Editing a minibinder against Rhizobiaceae nitrate reductase

A lysine stands on a helix beside an exposed strand edge in the target, nitrate reductase from Rhizobiaceae. Our 64-residue minibinder lays a strand along that edge and a helix across the adjoining sheet. All structures and effects here come from computation, not experiment.

Target: MNPLSRGSGGLLGRTREIKAWTRDIFNLPEDALVSVNELACHLPGCPPKETVVLMMFSDQTVQVSIHKAILEVTKEDISRTFSAAAANSN

Starting binder: EINVDVDRATLKQVAIIAAIIYRRALERSGLKPSEIRIIIRPEDGKIYEIKNEEDIDAIIKAAQ

In silico complex, binder last:
Amino acid sequence: MNPLSRGSGGLLGRTREIKAWTRDIFNLPEDALVSVNELACHLPGCPPKETVVLMMFSDQTVQVSIHKAILEVTKEDISRTFSAAAANSN
Amino acid sequence: EINVDVDRATLKQVAIIAAIIYRRALERSGLKPSEIRIIIRPEDGKIYEIKNEEDIDAIIKAAQ
């Protein structure tokens, strides 16, 4: 269970990677807050898993959604959501 | 049960995160407050538990 100790394994490690990817891709300032949240639904008709990334600036909040569990989110997923968000912001 | 991972956050930021995530959980078919439990764990180790909108309102008012 520790073959990836150098790169951080498990949920905490992936969450840290997602935060780092988000800061880099969105060019976030150091004082911006990044929150990574996994929603799981146990009710019928609900999509199984979603990762919600919140980026909070002093007076702005950006929300992006990836329909994957945190462990399945890749840097490409975040880059794709950034391109969509940038297009909408202008 | 929803676990929120966040960096250091002000009380106002916690309230905003809680409100967004709580609403999102309701939209995804979490229609009953008794079925929603959000745990916010900022890096500074203080834990916030959100079980209803009243918990969110309390945080919002404290942040003012």

That lysine is target K19, initially paired with binder D5 and D7. The binder's helix covers target L33, L54 and M56 and reaches toward E50. Each mutant is built on the running best and compared with it.

1. If R24F/E43M is engineered into this binder, the target is predicted to find it an essentially unchanged partner. On the binder's helix, F24 gives up arginine's salt bridge to target E50 and hydrogen bond to S65, keeps L39, and meets V52 and Q63. Packing may offset the polar losses. Loop position 43 has no steady contact either way. Neither edit is kept.

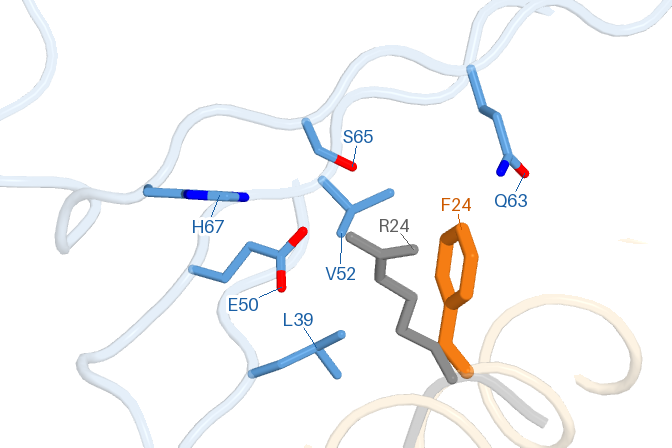
R24F near target L39, E50, V52 and Q63, with the old side chain gray, the new one orange and target residues blue. These views use one predicted model apiece and draw its polar contacts as dashes; the text goes by what most predictions agree on, which may be fewer bonds.

2. The model suggests that D5E leaves affinity about where it was. D5, on the binder's strand, touches target T15, pairs with K19 and hydrogen-bonds to the S35 backbone region of the sheet. Glutamate keeps the charge, but the mutant cannot be placed reliably, so the tie is uncertain. D5 stays.

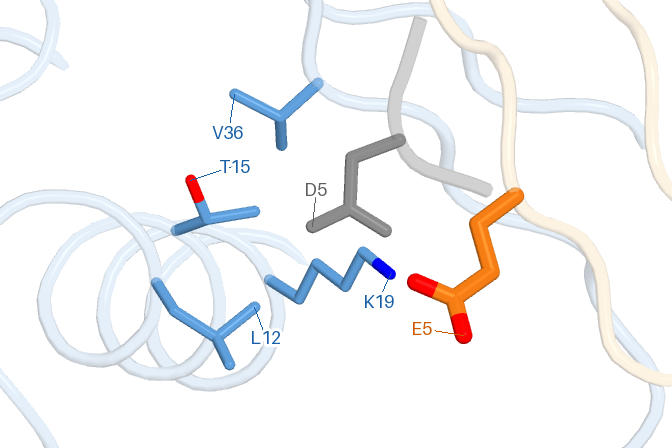
D5E beside target L12, T15, K19 and V36.

3. N52S leaves the binder's predicted hold on the target tighter. This loop position has no steady contact before or after, so any effect is presumably indirect. Binder D5 gains hydrogen bonds to target V36 and N37, and binder R28 reaches C41, while binder V4 leaves N37. This becomes the running best.

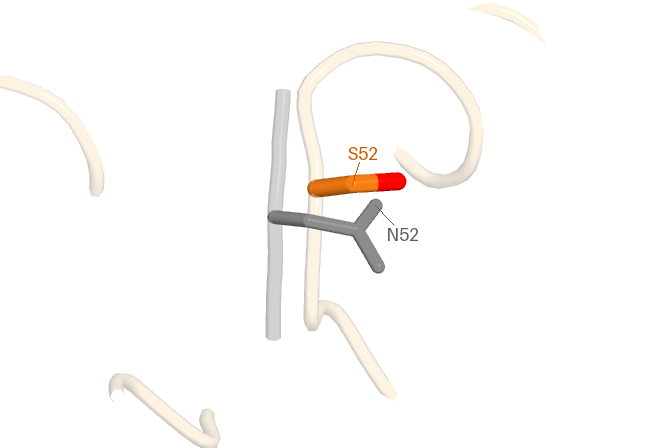
N52S, with no target residue close enough to draw.

4. Once I20H/R24Y is introduced, the modelled interaction weakens. These helix positions had supplied I20's contact with target L54 and R24's with L39, E50 and S65. No trustworthy pose emerges, and neither edit can be blamed alone. Both are dropped.

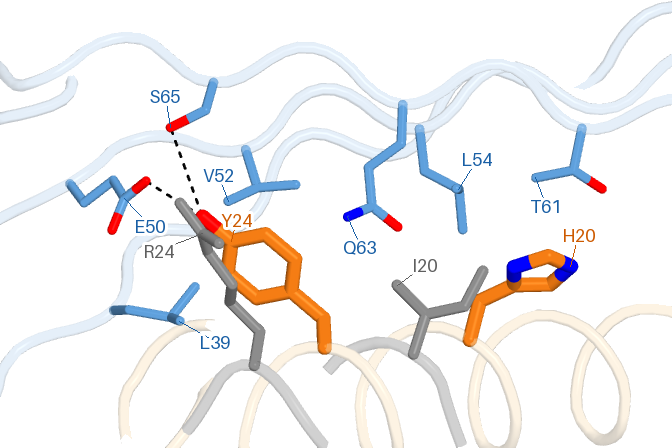
I20H/R24Y near target L39, E50, L54 and S65.

5. In comparison to the running best, the binder carrying D5W/V6T shows a gain in predicted affinity. W5 trades the salt bridge to target K19 for contact with L11, T15 and I70, and pairs backbones with V36. Where V6 had no steady contact, T6 hydrogen-bonds to the target's V34 backbone and rests against S35. A large ring plausibly suits the greasy patch, and a hydroxyl the strand edge, but the credit cannot be divided. Both carry forward.

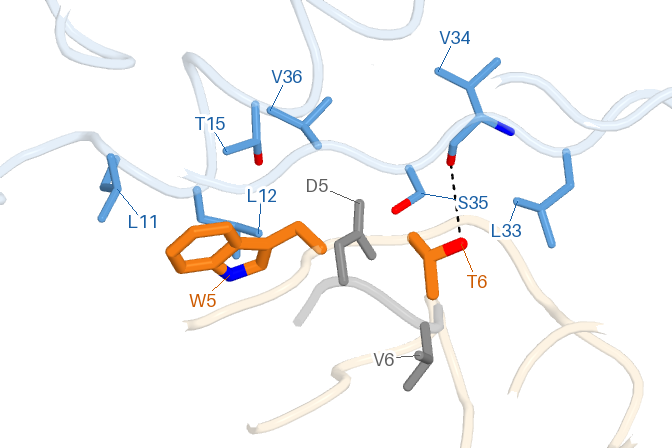
D5W/V6T among target L11, T15, V34, S35 and V36.

6. Against the target, I21M makes for a worse binder in the prediction. This helix residue keeps target N37 but swaps L54 for L39, and binder D7 loses its packing against L33 and V34. Compact, branched isoleucine may seat the helix better than flexible methionine. I21 stays.

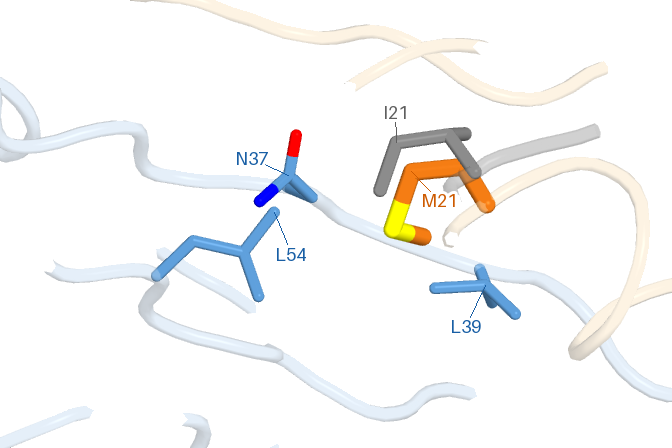
I21M near target N37, L39 and L54.

7. If S29K is engineered in, the target is expected to find the binder a looser partner. Loop residue S29 only grazes target A40 and H42, and lysine finds no steady partner. The binder shifts, losing the W5 and T6 hydrogen bonds to the target's V36 and V34 backbone. The edit is discarded.

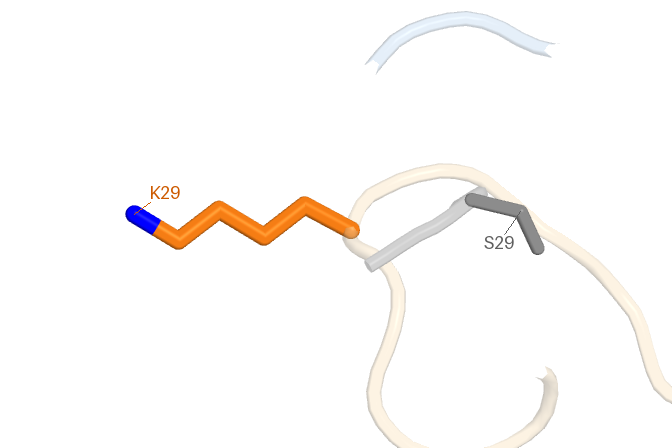
S29K, with the old binder laid onto the new pose and no target residue near enough to draw.

8. The model suggests that R8Y leaves affinity far lower than before. Either side chain at this loop position just brushes target L33, but neighboring binder D7 loses its contact with L33 and its hydrogen bonds to V34. Tyrosine may disturb the loop that positions D7. R8 stays.

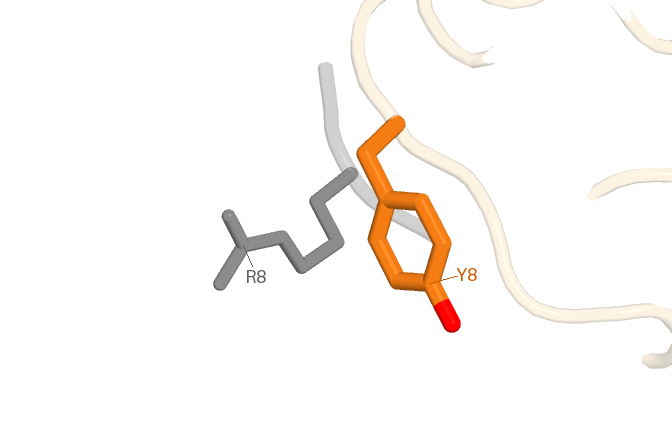
R8Y, with no target residue within drawing range.

9. I20Y leaves the computed hold about as it was. Tyrosine keeps target L54 and adds T61, while binder R24 loses V52 and its hydrogen bond to Q63. There seems to be room for a ring, with gains and losses cancelling. I20 is retained.

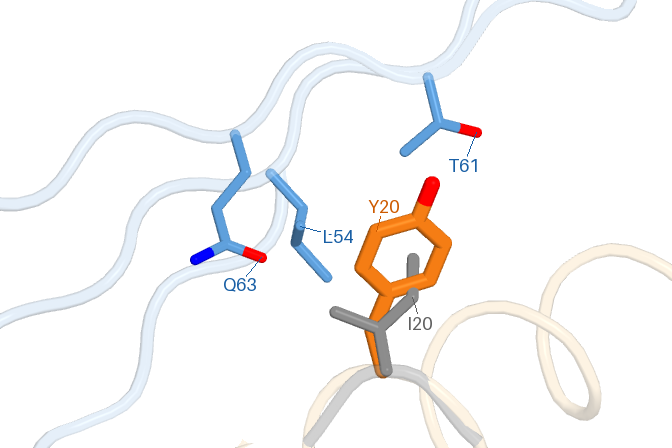
I20Y beside target L54, T61 and Q63.

10. Once I21H is introduced, the predicted interaction weakens. Histidine still touches target N37 but loses L54, as methionine did. A flat, polar ring probably fits this spot less well than isoleucine, which stays.

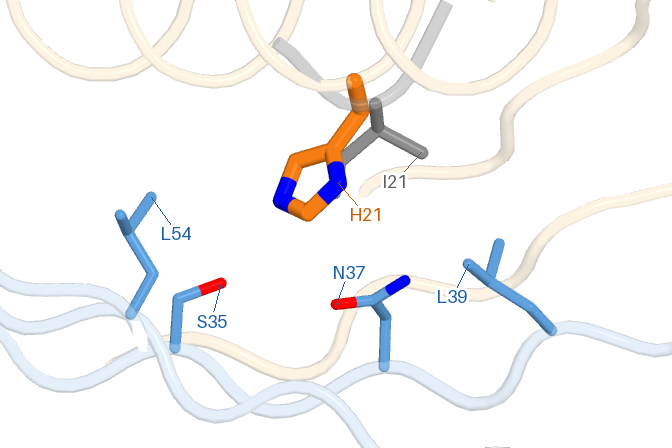
I21H near target S35, N37, L39 and L54.

11. Compared with the running best, D7L/E43M shows a large loss of predicted affinity. Binder D7 had salt bridges to target K19 and R23 and hydrogen bonds to the V34 backbone, while binder E43 now had salt bridges to R16 and K19. In a shifted pose, L7 meets target L12 and T15, M43 meets L12, and binder W5 leaves L11 and T15. Removing both acids likely strands the target's basic patch, though their shares are unknown. Neither edit is kept.

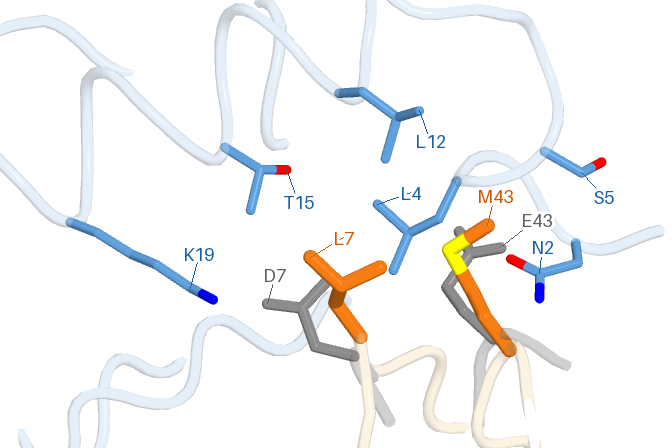
D7L/E43M near target L12, T15 and K19, with the old binder laid onto the new pose.

12. Against the target, T6Q is predicted to make a far worse binder. Glutamine touches target L33 and hydrogen-bonds to S35, but threonine's bond to the V34 backbone goes. Binder D7 also loses its R23 salt bridge and backbone pairing with V34. A short, branched residue, as both threonine and the original valine are, may hold this strand in place better. T6 stays.

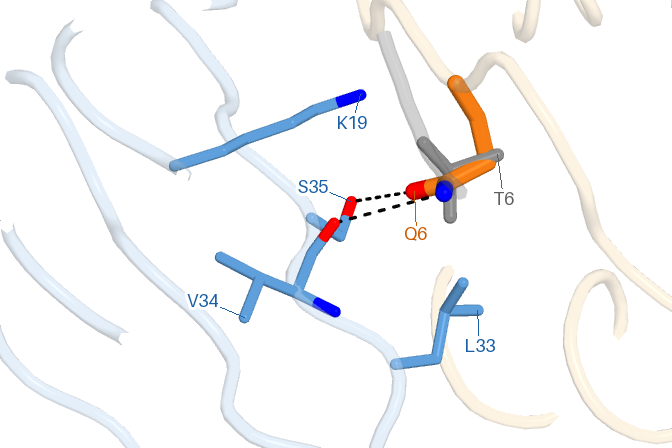
T6Q beside target K19, L33, V34 and S35.

13. If V4D/R28M is engineered in, the target is predicted to find it a much looser partner. Strand residue V4 had rested on target N37, and helix residue R28 had touched C41, bonded to the H42 backbone and formed a salt bridge with E50. The mutant has no dependable pose. The added acid, the lost arginine or both could be responsible, and both edits are dropped.

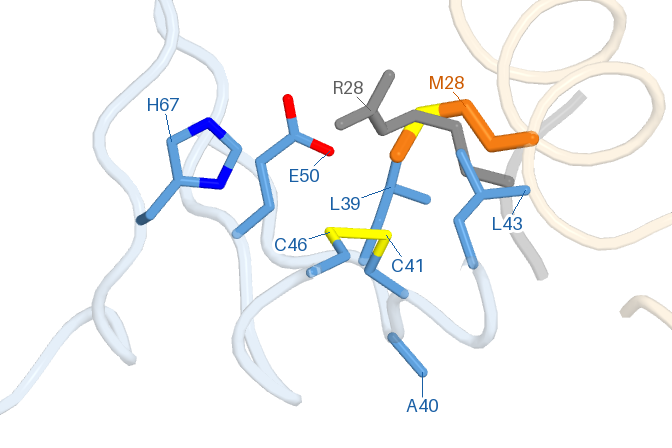
R28M near target C41, C46 and E50, with the variant laid onto the earlier design's pose.

14. The model suggests that E1M leaves affinity higher than before. Neither terminal residue steadily touches the target, and binder I21 actually loses L54, so the contacts don't explain the gain. This becomes the running best.

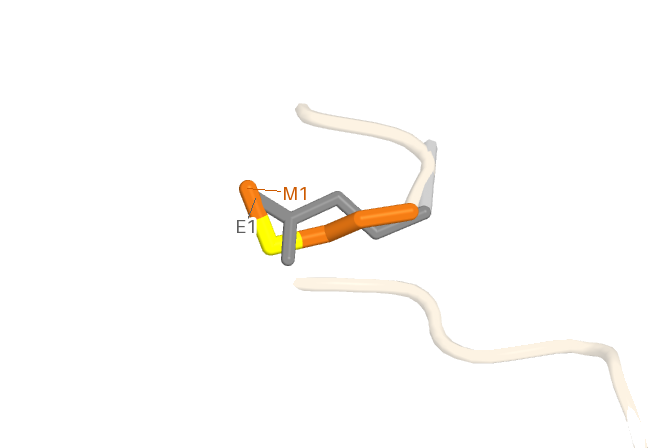
E1M, with no target residue close enough to show.

15. S29K, on this new background, leaves the predicted hold far looser. The backbone hydrogen bond between binder S29 and target H42 disappears, and the binder shifts again, with I2 leaving target L39, V4 leaving N37 and W5 leaving T15. Both attempts suggest that a long, charged side chain here upsets the docking. S29 stays.

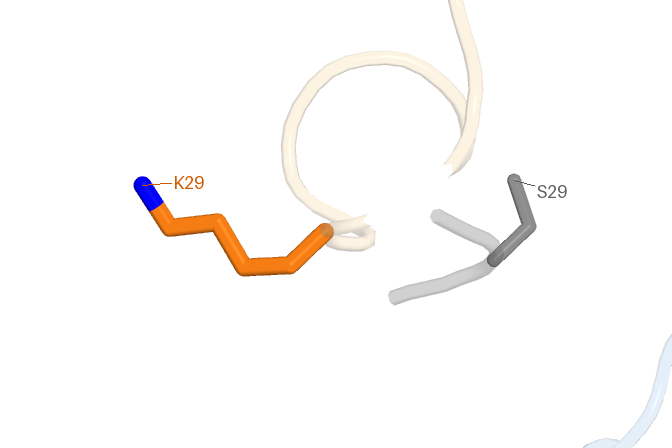
S29K, with the old binder laid onto the new pose and no target residue nearby to draw.

16. Once I21M is introduced on this background, the modelled interaction weakens. Methionine again keeps target N37 and adds L39, while binder T6 and R28 lose their hydrogen bonds to the target's V34 and H42 backbone. I21 already lacked L54 here, so shape probably matters more than that contact. The edit is dropped.

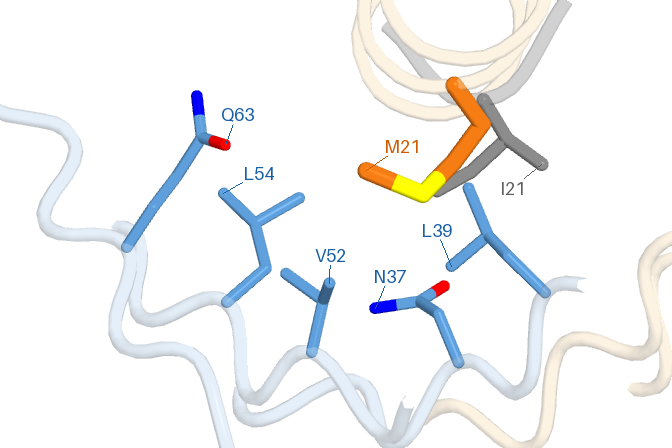
I21M among target N37, L39, V52 and L54.

The overall best carries E1M/D5W/V6T/N52S and is predicted to bind far better than the start, with a confidently modelled interface.

Final binder: MINVWTDRATLKQVAIIAAIIYRRALERSGLKPSEIRIIIRPEDGKIYEIKSEEDIDAIIKAAQ

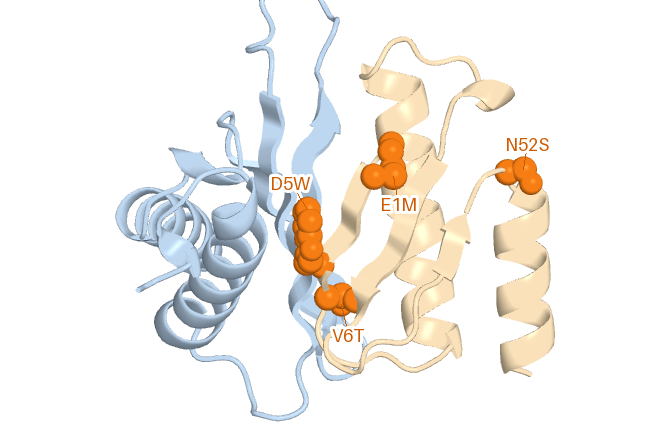
The final complex, with the target pale blue, the binder pale orange and side chains that differ from the start as orange spheres.

The predictions favor a binder strand paired with the target's V34 to V36 edge. Binder W5 covers target L11, T15 and I70, a short threonine at 6 bonds to the edge, and acids at 7 and 43 face target R16, K19 and R23. On the binder's helix, Q13, I16, I17 and I20 cover target L33, L54 and M56, and isoleucine is preferred at 21. Binder R24 and R28 pair with target E50, although phenylalanine at 24 appears tolerated, as does tyrosine at 20. M1 and S52 are favored without steady contacts of their own.

The predictions argue against glutamine at binder position 6, tyrosine at 8, methionine or histidine at 21, lysine at 29, and the pairs D7L/E43M, V4D/R28M and I20H/R24Y. Most losses with a usable pose disturb the strand pairing, so check it even after editing a residue that hardly meets the target.